Mutations in a nanobody against a phage coil-containing protein

The target was a coil-containing protein from an unclassified Caudoviricetes phage.

Target sequence: MELFAKAVKSGLTFATERGRITPQDLWNLPLTGNNGFNLKTVSRELLKAVKVTQEEDLVTETNSVDASNQLRLEVIKFIIADKKEEKEINEKTLENKQKREQLLKLKAKKQGEAMEELSVEEIDAQLAALNS

Starting nanobody, numbered sequentially rather than by an antibody scheme: QVQLQESGGGLVQAGGSLRLTCALSERTESILRLGWFRQPPGKEREFVASLRILSGRTHYTDSVKGRFTISRDNAENTLYLQMNSLKTEDTAVYYCAAKDVNLIRGPGEYDYWGQGTQVTVSS

Co-folded model of the target and the binder:
């Protein structure tokens, strides 16, 4: 079962400064910006909460793990990774398109120079044919 | 480890159709993206289509747009490539591929690959 589907079926929610939100709401957040309402901020607060829970467990001999918070970390990591990769792919695609356009302009210039040379040679050939 | 196995290749006349299937062997919780590639005879492997797991967004190389459709069955853990209006230039070994969230590669690269299935389109 996909990680996102597992989170939805479990009724998982994420704490934010604007209240608790669903995995769908989380997925729609931008990576950064939006006046701090973003995946960077939400993930940072979740990591803090996980760290505090681990420190509180030092009082007991059991190494209890909050399964819900571990699932939250997996979900938000997956969403962040997906968005980052898509952003990187889009940025690379734009860079390649720009480079392609530059190379096509250079190619057209060189092809035009070659055609001008052929034009002179063609003219010379036609002139020669008139003398025959 | 995710293992991929393609099937559904074969010989088909131009204008015909084939449906390729890629079975994924294990849980795919960490897979961000699935894709189809092909290697024409004497050429390098090239991108055909991709599907992002979370959004469902698809991308296609220009030469197959409108003819090929990538899709997925979550319940059967299976990726499909429906190929319609096939042309002789579509002749190639077709590979499915998967991108894992936990492995770092360059943009658009894939971590797991199938063995390939031959598609031959005759005139």
């Amino acid at each position: 079962m996909e990680l996102f589907a597992k989170a939805v079926k479990s009724g998982l929610t994420f704490a934010t400064e604007r209240g608790r939100i669903t995995p769908q709401d989380l997925w729609n957040l931008p990576l950064t910006g939006n006046n701090g309402f973003n995946l960077k901020t939400v993930s940072r607060e979740l990591l803090k909460a996980v760290k505090v829970t681990q420190e509180e467990d030092l009082v007991t001999e059991t190494n209890s793990v909050d399964a819900s918070n571990q699932l939250r970390l997996e979900v938000i990591k997956f969403i962040i990774a997906d968005k980052k990769e898509e952003k990187e792919i889009n940025e690379k695609t734009l860079e390649n398109k720009q480079k392609r356009e530059q190379l096509l302009k250079l190619k057209a210039k060189k092809q035009g120079e070659a055609m001008e040379e052929l034009s002179v040679e063609e003219i010379d050939a036609q002139l020669a044919a008139l003398n025959s | 480890q995710v293992q991929l196995q393609e099937s559904g290749g074969g010989l088909v006349q131009a204008g015909g159709s084939l449906r390729l299937t890629c079975a994924l062997s294990e849980r795919t919780e960490s897979i961000l993206r699935l894709g189809w590639f092909r290697q024409p005879p004497g050429k390098e492997r090239e991108f055909v289509a991709s599907l992002r797991i979370l959004s469902g967004r698809t991308h296609y190389t220009d030469s197959v747009k409108g003819r090929f459709t990538i899709s997925r069955d979550n319940a059967e853990n299976t990726l499909y490539l429906q190929m319609n209006s096939l042309k002789t230039e579509d002749t190639a070994v077709y590979y499915c591929a998967a991108k894992d969230v936990n492995l770092i590669r360059g943009p658009g690269e894939y971590d797991y690959w199938g063995q390939g299935t031959q598609v031959t389109v005759s005139s």

All structures and binding changes described here were predicted by computer, not measured in the lab.

1. The first variant changed Leu54 to Ile and Ser55 to Phe in the binder's CDR2. Leu54 had rested against the target's Phe4, Trp27, Phe78 and Asp82, while Ser55 only grazed Trp27. Introduced into this binder, the pair was a predicted setback for binding. The variant could not be placed reliably on the target. Earlier branching at 54 or a bulky ring at 55 may have fitted the aromatic patch poorly.

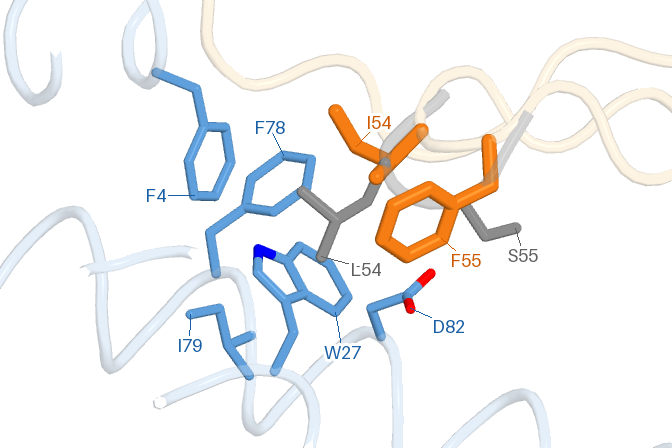
Leu54 to Ile and Ser55 to Phe near target Phe4, Trp27 and Phe78, with old side chains gray, new ones orange and target residues blue. These views use one predicted model apiece and draw its polar contacts as dashes; the text counts only contacts that most of the models share.

2. Leu32, in CDR1, was mutated to Lys. It had lain against the target's Phe78, Ala81 and Asp82. Predicted binding under this mutation was severely impaired, and no dependable complex emerged. Despite the acid nearby, the site probably needed leucine's shape and nonpolar surface more than a charge.

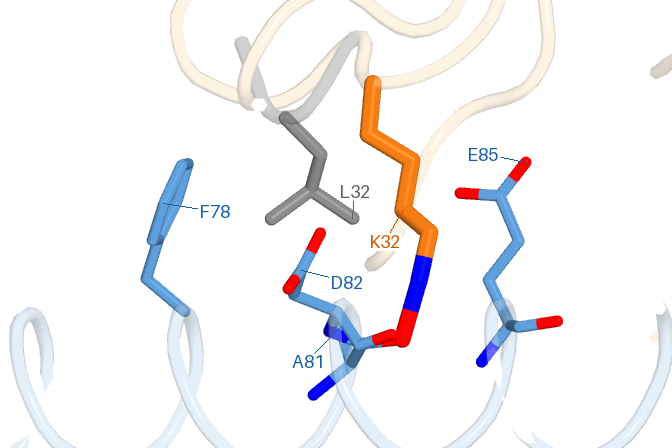
Leu32 to Lys beside target Phe78, Ala81, Asp82 and Glu85.

3. This variant combined Ile31 to Gln in CDR1 with Leu54 to Phe. Ile31 had brushed the target's Phe78, and Leu54 sat in the aromatic patch. When the pair was modeled, the complex was strongly destabilized, leaving its geometry uncertain. A rigid ring may have crowded the patch, although the polar residue at 31 could also have been responsible.

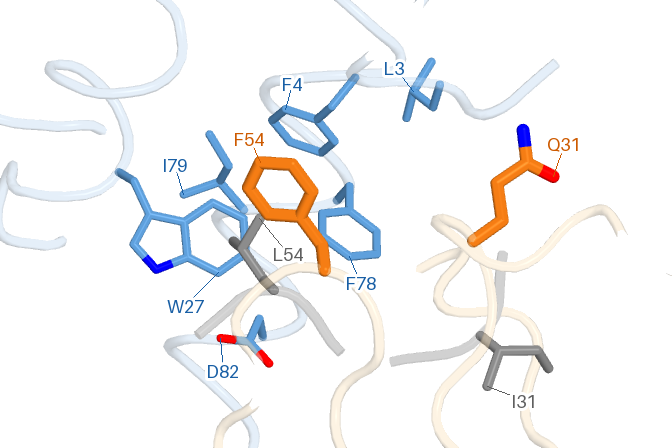
Ile31 to Gln and Leu54 to Phe near target Phe4, Trp27 and Phe78.

4. Leu32 to Ile altered the side chain facing the target's Phe78, Ala81 and Asp82 without changing its size. The predicted result was a large loss of binding, with no trustworthy placement. Since Lys and Ile had each fared badly alone, hydrophobicity seemed insufficient here, and leucine's particular shape probably mattered.

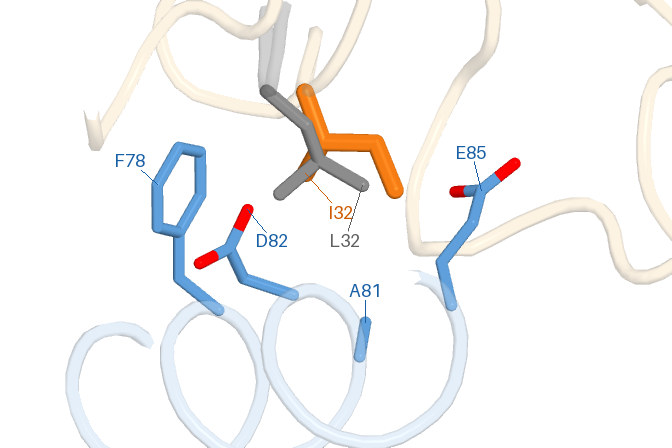
Ile in place of Leu32, with target Phe78, Ala81, Asp82 and Glu85.

5. Ile31 to Phe, at the edge of the target's Phe78, was paired with Leu54 to Thr in the aromatic patch. What the model showed was much looser binding and no settled arrangement. Threonine may have been too short and polar to cover the rings. Every replacement of Leu54 had come with a second mutation, however, so its role was never isolated.

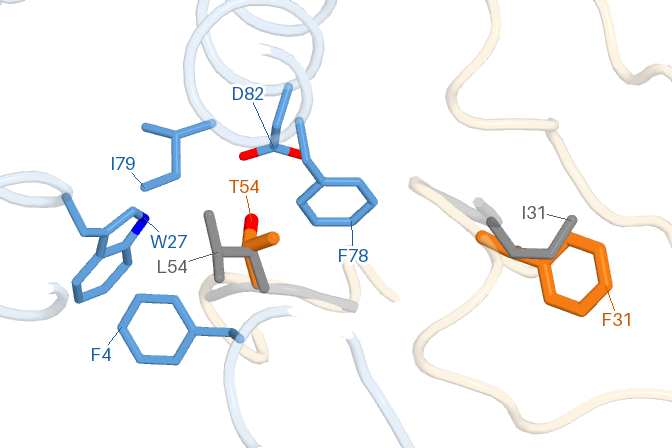
Ile31 to Phe and Leu54 to Thr, laid onto the template's pose near target Phe4, Trp27 and Phe78.

6. Arg52 to Ile in CDR2 accompanied Val101 to Phe in CDR3. Arg52 had formed salt bridges with the target's Asp82 and Glu85, hydrogen bonded to the Asp82 backbone and leaned on Glu86. Val101 had contacted target Phe78 and Ala81. Together, the mutations were a major setback for predicted binding, and the model found no convincing complex. Isoleucine could not replace those polar bonds, a plausible cause, though the added bulk at 101 may have contributed.

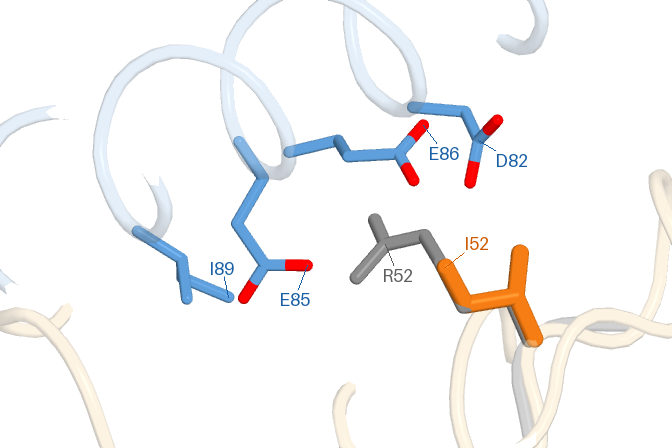
Arg52 to Ile, laid onto the template's pose beside target Asp82, Glu85 and Glu86.

7. The next variant carried Glu29 to Asp and Ile31 to Arg in CDR1, with Arg57 to Gln in CDR2. Glu29 had lightly touched the target's Met1, Leu3 and Phe78, Ile31 had brushed Phe78, and Arg57 had formed a salt bridge with Glu86. Modeled binding was greatly impaired, and the binder's position became unclear. Losing that bridge or placing a charge beside Phe78 might have explained it.

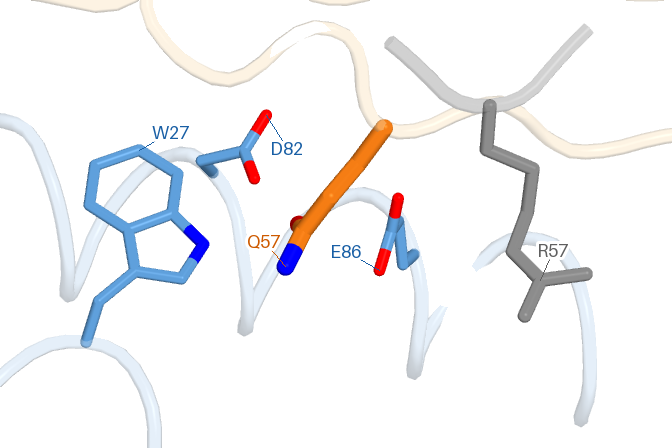
Arg57 to Gln near target Trp27, Asp82 and Glu86.

8. Arg33, in CDR1, was mutated to Thr. It had formed a salt bridge with the target's Glu85. When this mutation was modeled, the complex was stabilized, and the variant became the template. Thr33 made only faint contact with Glu85. The binder's Arg52 moved its salt bridge from Glu85 to Glu86 while still lying against Glu85. Elsewhere, binder Arg72 lost its bridge to target Glu2, binder Glu29 came close to that like charge, and Val101 left target Ala81. The gain despite these costs suggested that a smaller residue relieved crowding among the positive side chains around Glu85.

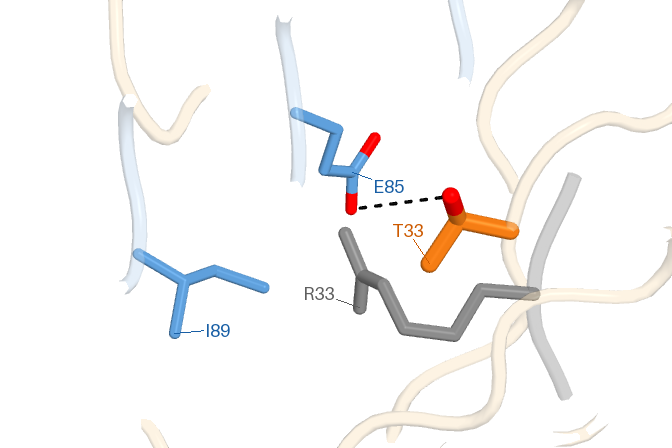
Arg33 to Thr beside target Glu85 and Ile89.

9. Val101 to Tyr and Asn102 to Tyr were made in CDR3 of the new template. Val101 had nestled against the target's Lys77 and Phe78, and Asn102 had hydrogen bonded to Lys77. The expected result was a steep loss of binding, with no reliable structure for the complex. Two large rings probably overfilled this spot, although neither was tested alone.

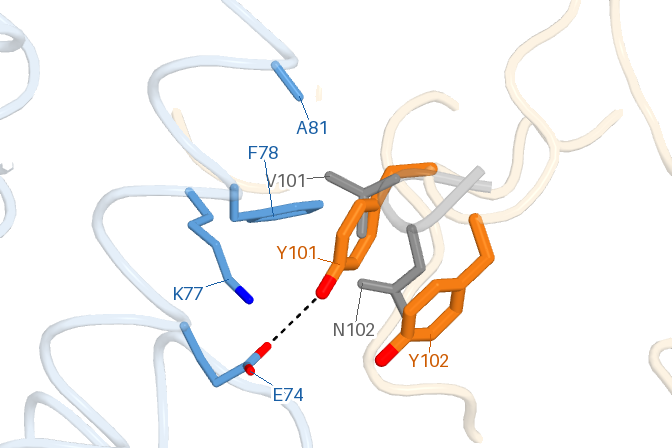
Val101 to Tyr and Asn102 to Tyr near target Lys77, Phe78 and Ala81.

10. Ser30 to Asn in CDR1 was combined with Arg57 to Lys. Ser30 had skimmed the target's Phe78, and Arg57 had paired with Glu86. The prediction showed tighter binding, and both mutations entered the template. Asn30 still only skimmed Phe78, and Lys57 kept the salt bridge. Binder Glu29 no longer sat close to target Glu2, so reduced repulsion may have helped, but neither mutation could be credited separately.

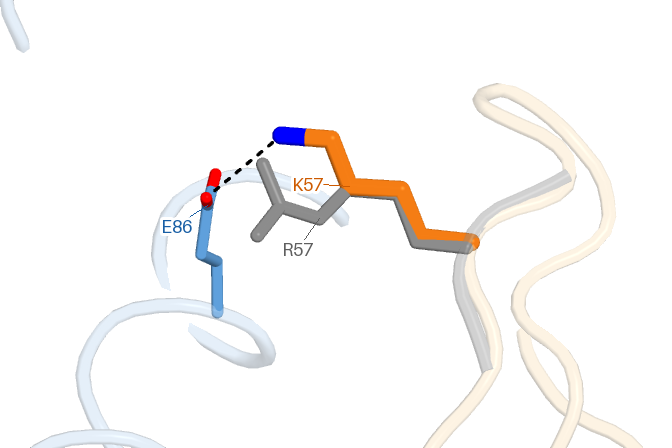
Arg57 to Lys opposite target Glu86.

11. This variant changed Pro107 to Lys and Tyr110 to Leu in CDR3. These residues had made marginal contact with the target's Glu88 and Glu85, respectively. Introduced into the template, they were a severe predicted setback for binding, and the binder could not be docked with certainty. Such light contacts did not explain the loss; the proline or tyrosine may have supported the loop's shape.

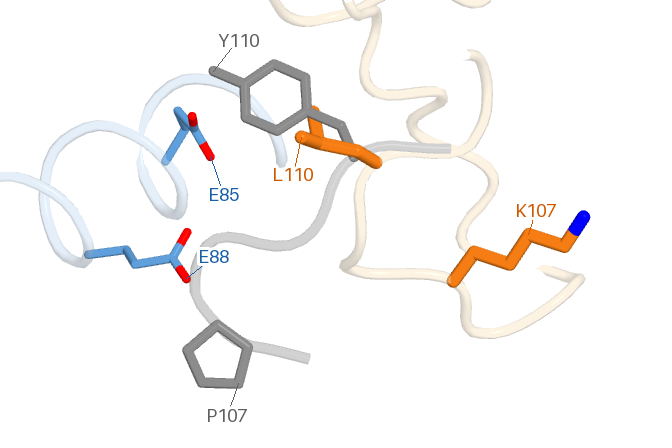
Pro107 to Lys and Tyr110 to Leu, laid onto the template's pose near target Glu85 and Glu88.

12. Lys57, which had formed a salt bridge with the target's Glu86, was mutated to Asn. Binding under this mutation was predicted to be impaired. Asn57 scarcely reached Glu86. The binder's Ser55 settled against target Trp27, while Leu32 lost contact with target Phe78. A long, positive side chain apparently suited this template better than a short, neutral one.

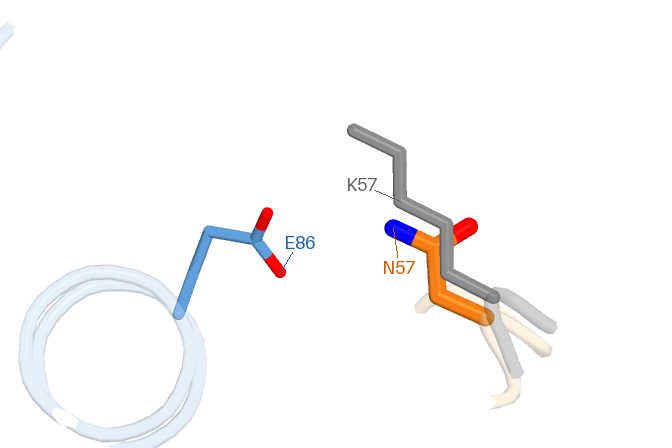
Lys57 to Asn opposite target Glu86.

13. Arg105 to Gly removed a CDR3 side chain that had no persistent contact with the target. When it was modeled, the complex was destabilized. Gly105 made no lasting contact either, so the contacts offered no explanation. A more flexible loop, or weaker long-range attraction to the acidic helix, was a possible cause.

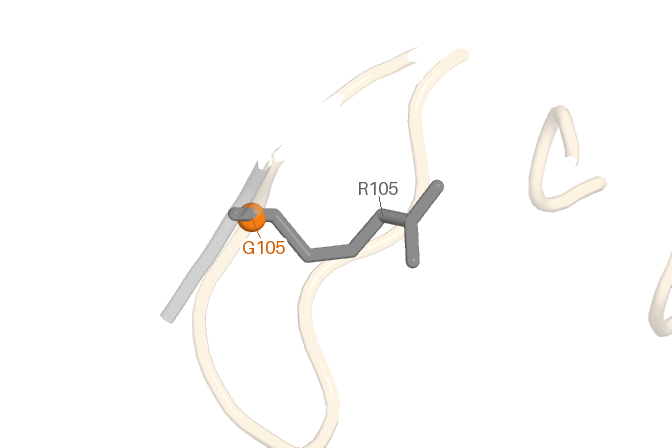
Arg105 to Gly, with no target residue close enough to be drawn.

14. Lys99 to Arg, Leu103 to Ser and Gly108 to Tyr were made together in CDR3. Lys99 had lain along the target's Glu85 and formed salt bridges with it and Glu88. Leu103 had no regular contact, and the backbone of Gly108 had hydrogen bonded to Glu88. The predicted result was an improvement in binding, and this variant became the template. Arg99 bridged only to Glu85, Ser103 stayed clear of the target, and Tyr108 lay against target Lys92. The binder's Arg52 regained its Glu85 bridge and closed in on Asp82, while Leu32 shifted from Phe78 toward Glu85. Leu54 left Asp82, and Lys57 lost its Glu86 bridge. The tyrosine ring may have helped by extending the interface along the lysine's hydrocarbon chain, but the gain belonged to the set.

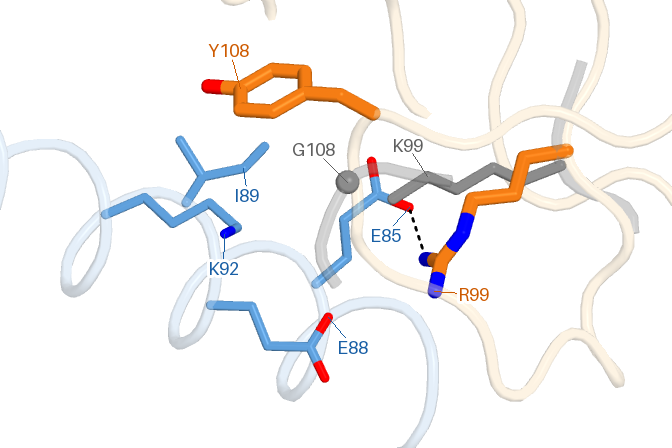
Lys99 to Arg and Gly108 to Tyr near target Glu85, Glu88 and Lys92.

15. Lys57, by now only just reaching the target's Glu86, was mutated back to Arg. What the model showed was essentially steady binding, and the template kept Lys. Arg57 lay against Glu86 and restored the salt bridge. That bridge may have added little because binder Arg52 already engaged the same acid.

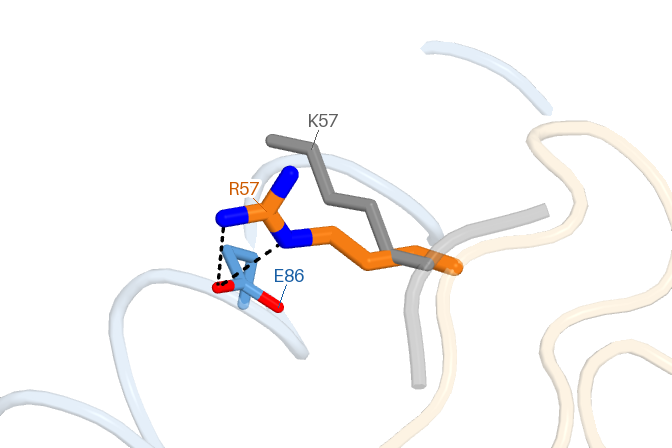
Lys57 to Arg opposite target Glu86.

Variant 14 was the best design, with far better predicted binding than the start and a confidently modeled interface. It carried Ser30 to Asn, Arg33 to Thr, Arg57 to Lys, Lys99 to Arg, Leu103 to Ser and Gly108 to Tyr.

Final sequence: QVQLQESGGGLVQAGGSLRLTCALSERTENILTLGWFRQPPGKEREFVASLRILSGKTHYTDSVKGRFTISRDNAENTLYLQMNSLKTEDTAVYYCAARDVNSIRGPYEYDYWGQGTQVTVSS

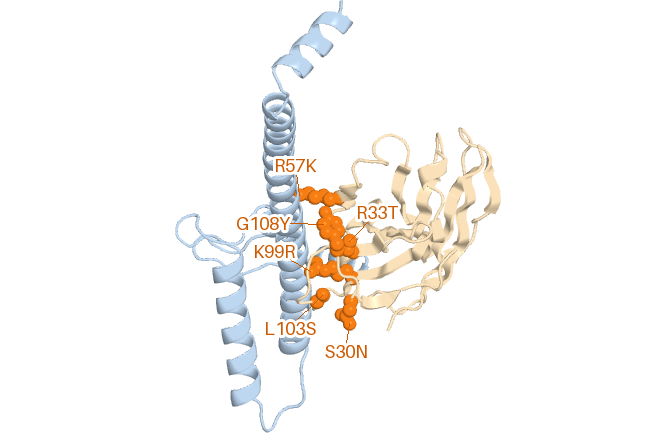
The whole final complex, with the target pale blue, the binder pale orange and side chains that differ from the start as orange spheres.

The predictions favored moderately sized aliphatic side chains on the target's nonpolar surface. In the final model, binder Leu54 covered target Phe4, Trp27, Phe78 and Ile79, Leu32 lay against Ala81, Asp82 and Glu85, and Val101 met Lys77 and Phe78. Further along the helix, binder Pro107 contacted target Glu88, Ile89 and Lys92, with Tyr108 also on Lys92.

At the target's acidic cluster, the predictions favored well-placed positive charges among smaller polar residues. Binder Arg52 bridged to Asp82, Glu85 and Glu86, and Arg99 to Glu85, while Ser55, Thr33 and His59 hydrogen bonded to Asp82, Glu85 and Glu86, respectively. Lys and Arg served about equally at binder position 57.

The clearest things to avoid were Lys or Ile at binder position 32, Asn at 57, Gly at 105, and Arg rather than Thr at 33. Replacing Ile31, Arg52 or Leu54, adding rings at 101 and 102, and changing Pro107 and Tyr110 were also disfavored in the predictions, though only ever in combination with other mutations.